The target was an N-acetyltransferase from Rheinheimera.

Target sequence: MQVQHQIPQCCFIYQAEGAEARLEYRLFQAQGQPAVDLYHTFVPPEFRGQGIAALLTTAALEWARQQHLQIHASCSYVARQLEVSGKN

Starting minibinder sequence: GNSDQALIEAAAELFVELVEERVARAPDPELARRFEFLKDDFDAFFDEVPDGEKPDILLEFLQHLKEIDPEFYEEVVAAIRAKAAQ

All structures and effects on binding described here were computed, and none was tested by experiment.

The first design combined E48D and D56E. Binder E48, in helix 2, had hydrogen-bonded to the target backbone from G51 to A54, while D56, in helix 3, only grazed target R80. The pair was predicted to be beneficial, and this design became the parent. D48 bonded instead to the backbone of target loop residues G49, Q50 and G51, and E56 formed a salt bridge with R80, although binder D43 lost its bridge to target R48. Aspartate may have suited the loop's amides, and glutamate probably supplied extra reach, but their contributions were not separated.

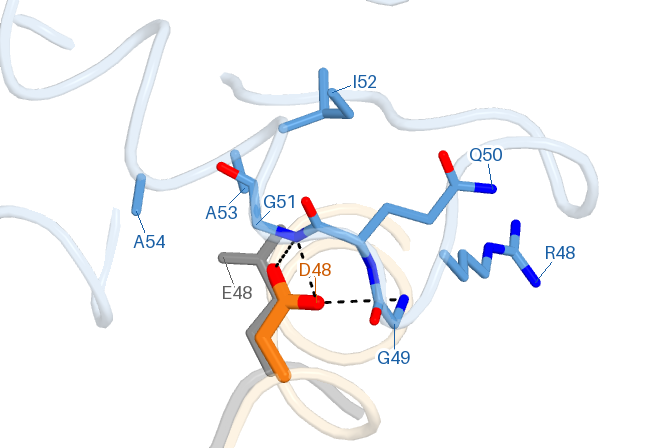
E48D beside target residues R48 to A54, with the old side chain gray, the new one orange and the target blue. Throughout, dashed lines are the polar contacts of just the one model drawn; the text follows the consensus of the predictions, so the two can differ.

F37H and D41L altered two residues of helix 2. F37 had rested on target strand residues Y39 and H40, while D41 hydrogen-bonded to the backbone of target T41 and touched C75. The design scored far below the parent, with no reliable binding pose. Leucine cannot hydrogen-bond through its side chain, and histidine is more polar than phenylalanine, so either change could have been responsible.

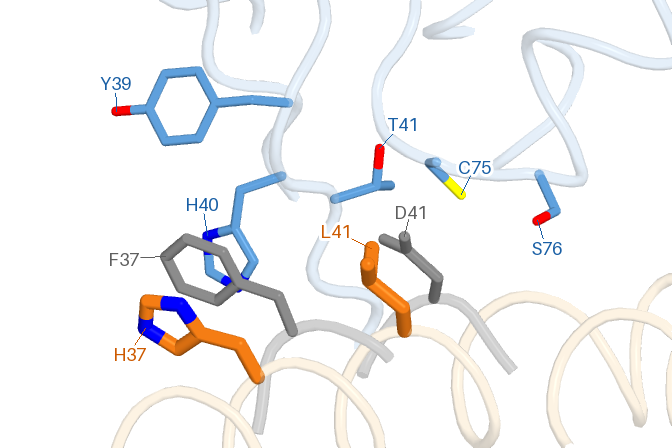
D41L and F37H with target Y39, H40, T41 and C75.

D41G removed the same carboxylate, and A44V enlarged an alanine that lay against target T41 and V43. Together they were predicted to be strongly deleterious, and the binder's placement became uncertain. Glycine may have loosened the helix as well as forfeiting the hydrogen bond, while branched valine may have crowded a close approach.

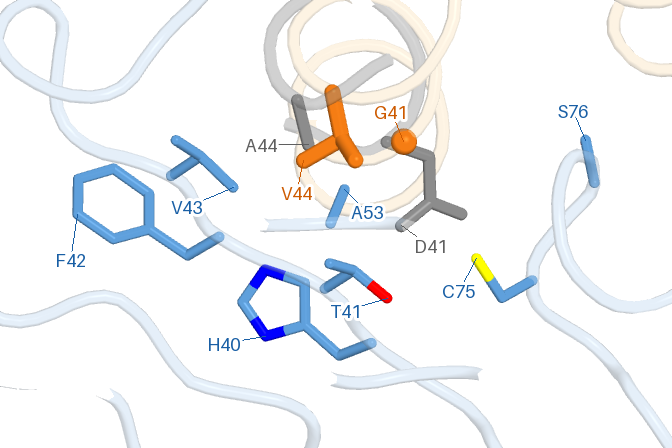
A44V and D41G, overlaid on the parent's pose, with target T41, V43 and C75.

F37L replaced the ring on target Y39 and H40, and D40E lengthened an aspartate that hydrogen-bonded to H40 and lay against target F42. This design ranked far below the parent and yielded no dependable complex. The aromatic strand surface may have favored a flat ring, a carboxylate held at aspartate's length, or both.

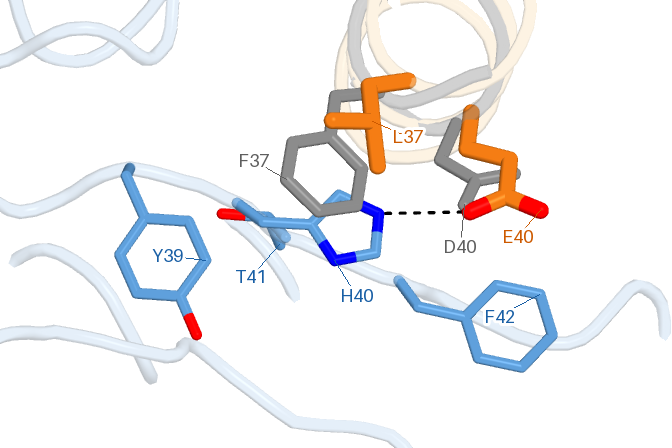
D40E and F37L beside target Y39, H40 and F42.

D40S and D41F changed the adjacent aspartates that bonded to target H40 and the T41 backbone. The predicted effect was strongly deleterious, leaving no trustworthy contacts to inspect. Serine may have been too short to replace D40, and phenylalanine offered no polar partner for the backbone.

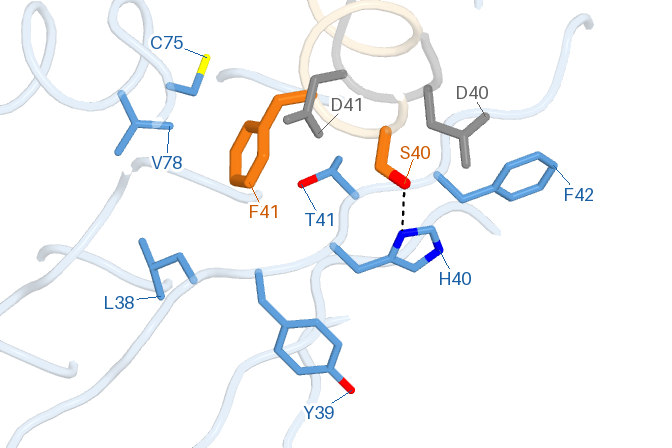
D41F and D40S with target H40, T41, F42 and C75.

D43I, A44P and F45A came together. D43 had touched target R48, A44 had met T41 and V43, and F45 had nestled among target T41, A53, C75 and Y77. The design scored far below the parent and could not be placed reliably. Proline tends to break helices, and alanine would leave most of the ring's space empty, making both plausible causes.

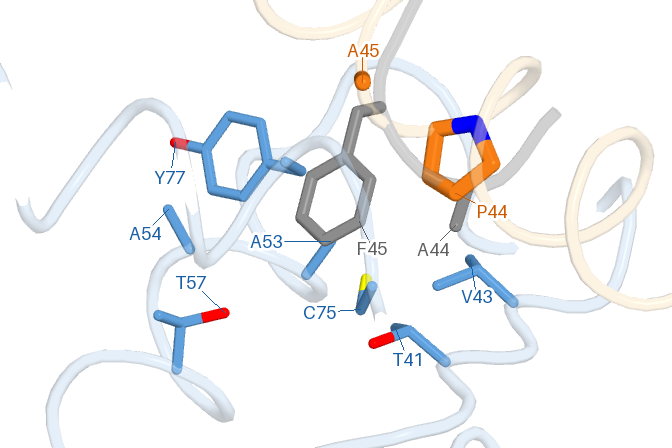
F45A and A44P, superimposed on the parent's pose, with target T41, V43, A53 and Y77.

L38Y changed a residue with no persistent target contact, while F45L replaced the ring that reached from target T41 to Y77. The combination was predicted to be strongly deleterious. Y38 still found no steady partner, and L45 lay against target Y77 and R80, away from T41, A53 and C75. Binder D41 switched its backbone bond from target T41 to S76, and E56 lost its bridge to R80, although D43 regained one with R48. These shifts suggested that the ring had helped hold the helix in register, though an effect of Y38 could not be excluded.

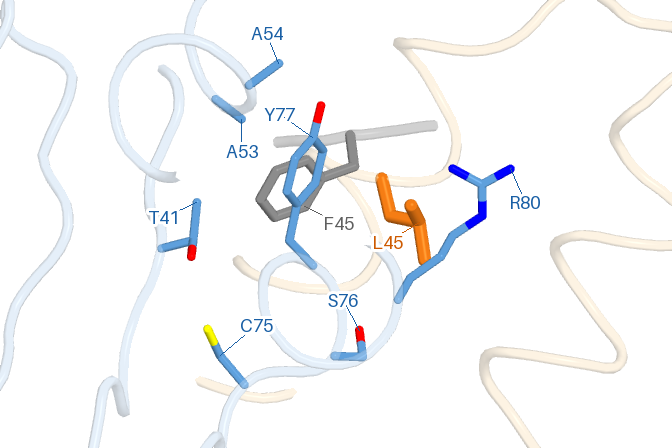
F45L among target T41, A53, C75, Y77 and R80.

D43L replaced the acid lying against target R48, and H64A removed a helix 3 histidine that hydrogen-bonded to target S76. The design scored above the parent and took its place. L43 kept the contact with R48, A64 scarcely reached S76, and binder V49, I57 and F61 all gained contact with target Y77. Leucine may have suited the arginine's aliphatic stem, and the smaller alanine may have let helix 3 settle against the tyrosine.

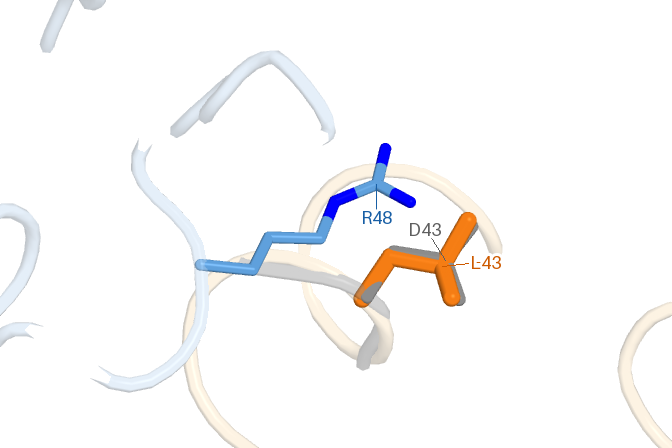
D43L beside target R48.

A44E and F45H introduced polar side chains where alanine had met target T41 and V43 and phenylalanine now touched T41, A53, Y77 and V78. The result fell far below the parent, with no well-defined pose. Burying a charge or a polar ring against this largely nonpolar surface was probably costly.

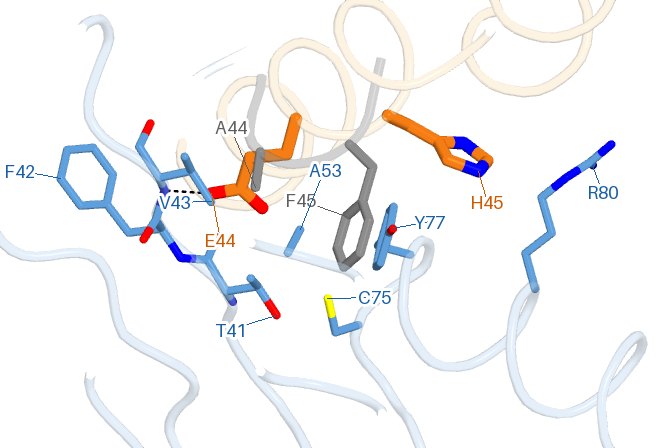
F45H and A44E with target T41, V43, A53 and Y77.

The next design carried L31K, I57F and E60D. L31 had made no lasting target contact, I57 had touched target Y77 and R80, and E60 had both lain against R80 and formed a salt bridge with it. The set was predicted to be beneficial, and all three mutations passed into the parent. K31 remained without a steady partner, F57 rested on Y77, and D60 kept the salt bridge. Aromatic packing or a more polar surface may have helped, but the contacts did not clearly explain the gain.

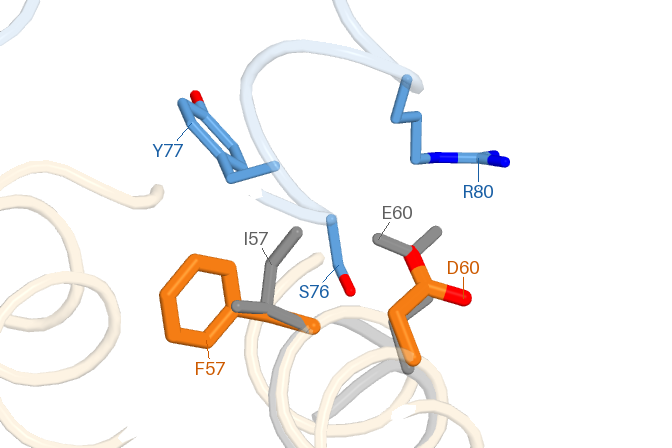
E60D and I57F with target S76, Y77 and R80.

L43Y, A44N and D48Q enlarged residues that had touched, respectively, target R48, the T41 and V43 pair, and the G49 to G51 backbone. The design scored far below the parent, and its binding geometry was unresolved. Asparagine may have been too large for the alanine's site, and neutral glutamine a poorer partner for the loop's amides.

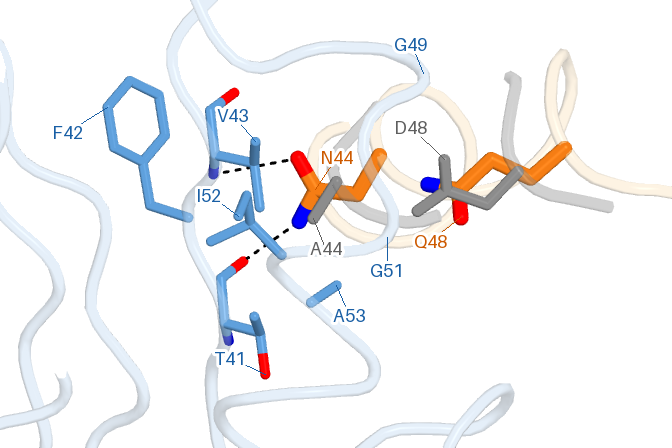
D48Q and A44N near target T41, V43, G49 and G51.

D40A and D41Q neutralized the aspartates bonded to target H40 and T41, while L43F replaced the leucine on target R48. These mutations were predicted to be strongly deleterious, and no credible pose emerged. Alanine could not keep the bond to H40, and glutamine, though polar, may have lacked the appropriate length or charge.

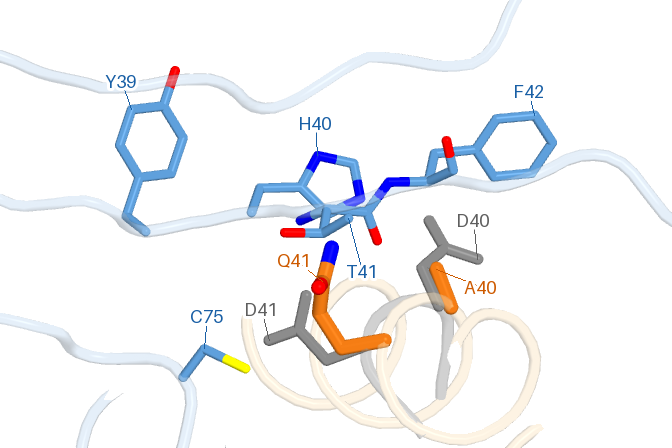
D41Q and D40A, overlaid on the parent's pose, with target H40, T41 and F42.

D48L and E56Y replaced the acids that engaged the target's G49 to G51 loop and R80. The design ranked far below the parent and had no dependable placement. Leucine would leave the loop's amides without a side-chain partner, and tyrosine could not form a salt bridge, so either loss may have mattered.

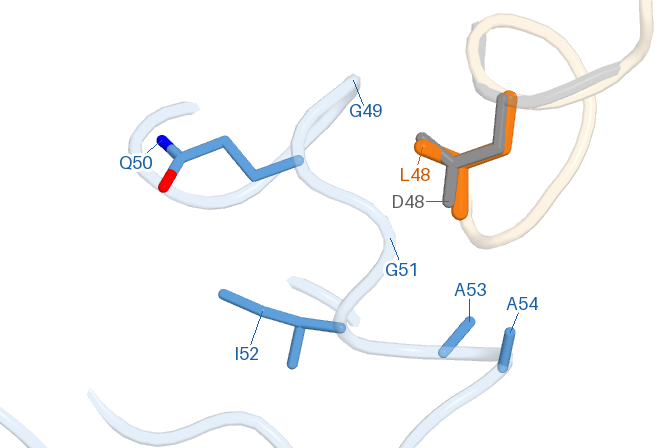
D48L, set on the parent's pose, beside target G49, Q50 and G51.

F45T shrank the ring lying among target T41, A53, Y77 and V78, and E56D shortened the acid paired with target R80. The prediction was strongly deleterious, with the complex poorly defined. Because the starting design had docked with D56, lost packing at binder position 45 seemed the likelier cause.

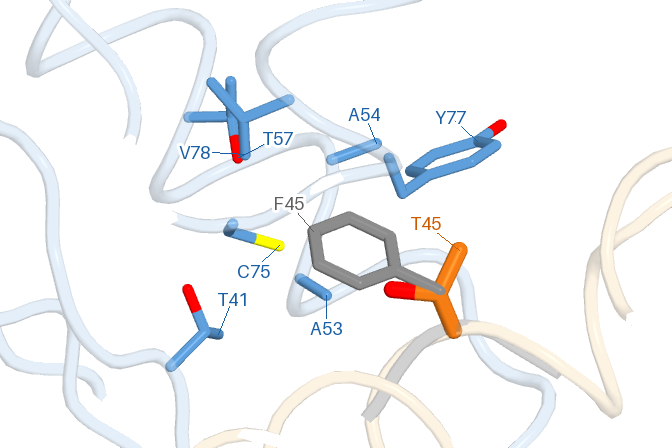
F45T, superimposed on the parent's pose, with target T41, A53, Y77 and V78.

F37L was then paired with A44K, changing the ring on target Y39 and H40 and the methyl group against T41 and V43. The design scored far below the parent and gave no reliable contacts. Lysine probably could not fit where alanine had, although the missing ring may also have contributed.

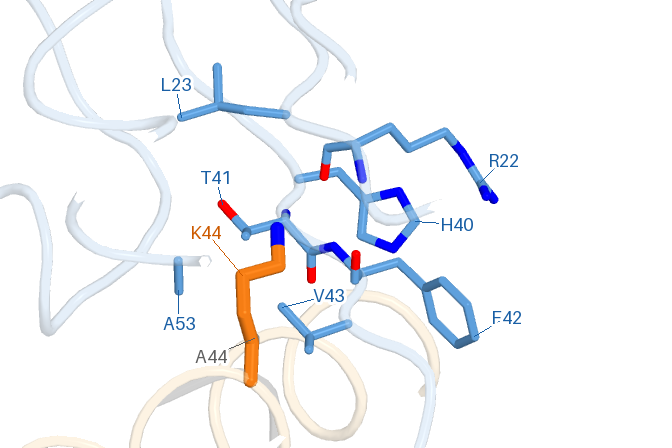
A44K, overlaid on the parent's pose, near target T41, F42 and V43.

D41W, E56D and F57W altered the binder's partners for the target T41 backbone, R80 and Y77, respectively. They were predicted to be strongly deleterious, and the binding mode was uncertain. A bulky indole in place of the short, backbone-bonded aspartate was a plausible cause, consistent with the other designs that replaced D41.

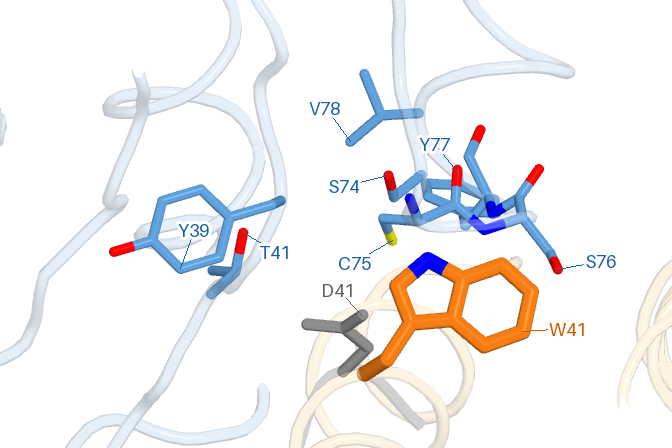
D41W, placed on the parent's pose, with target T41, C75 and Y77.

L43R replaced the leucine on target R48, and D47Q neutralized an aspartate that only brushed R48 and G49. This design fell far below the parent. R43 still lay against R48, bringing like charges together, while Q47 remained peripheral. Binder F45 lost contact with target V78, as did V49 with Y77. Repulsion, perhaps worsened by removing the nearby acid, probably disturbed the fit.

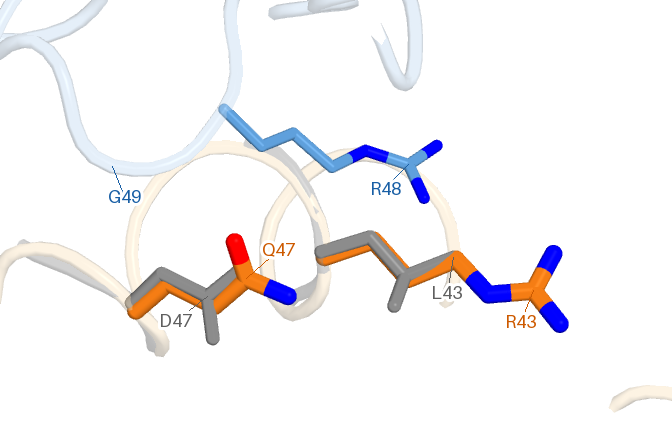
L43R and D47Q beside target R48 and G49.

D41L and D48S changed the aspartates that bonded to the target backbone at T41 and at G49 to G51. The pair was predicted to be strongly deleterious and produced no convincing pose. Leucine could not supply the hydrogen bond, and serine was probably too short and weak an acceptor to replace a carboxylate.

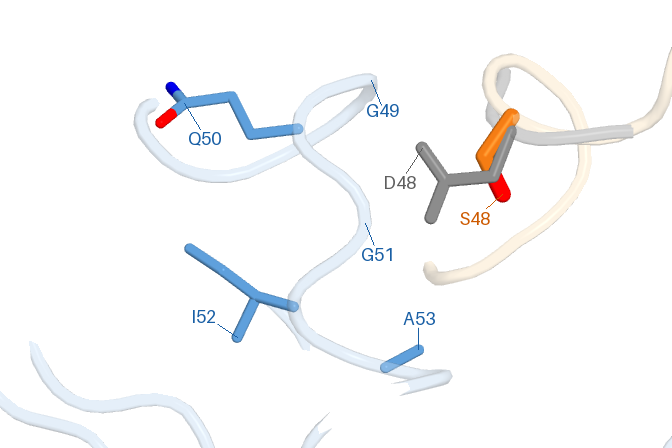
D48S, overlaid on the parent's pose, with target G49, Q50 and G51.

The best design overall carried L31K, D43L, E48D, D56E, I57F, E60D and H64A. It scored far above the starting minibinder, and its interface was modeled with confidence.

Final sequence: GNSDQALIEAAAELFVELVEERVARAPDPEKARRFEFLKDDFLAFFDDVPDGEKPEFLLDFLQALKEIDPEFYEEVVAAIRAKAAQ

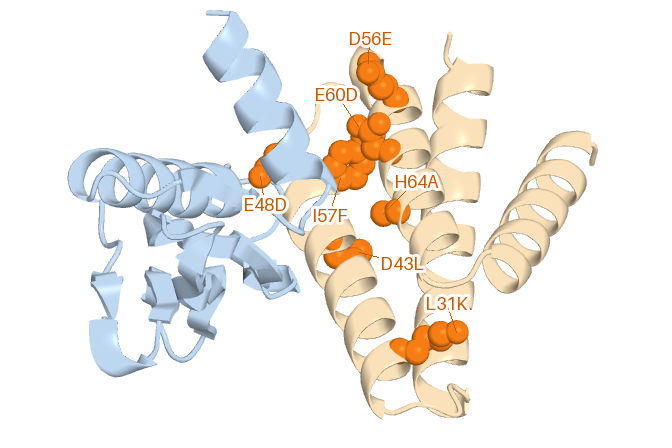
The final complex, with the target pale blue, the binder pale orange and side chains that differ from the start as orange spheres.

For this target, the predictions favored a binder helix combining short carboxylates with closely fitted nonpolar groups. Binder D40 met target H40, while D41 and D48 engaged the target backbone at T41 and the G49 to G51 loop. Binder F37 covered target Y39 and H40, a small A44 fitted against T41 and V43, and F45 filled the space among T41, A53, Y77 and V78. Around this core, the preferred design placed leucine at binder position 43 against target R48, gathered V49, F57 and F61 around target Y77, and offered E56 and D60 to target R80. The predictions disfavored replacing the aspartates at binder positions 40, 41 and 48, losing phenylalanine at 37 or 45, putting bulk or proline at 44, and adding positive charge beside target R48. Since every design changed several residues, these preferences remained inferences from combinations.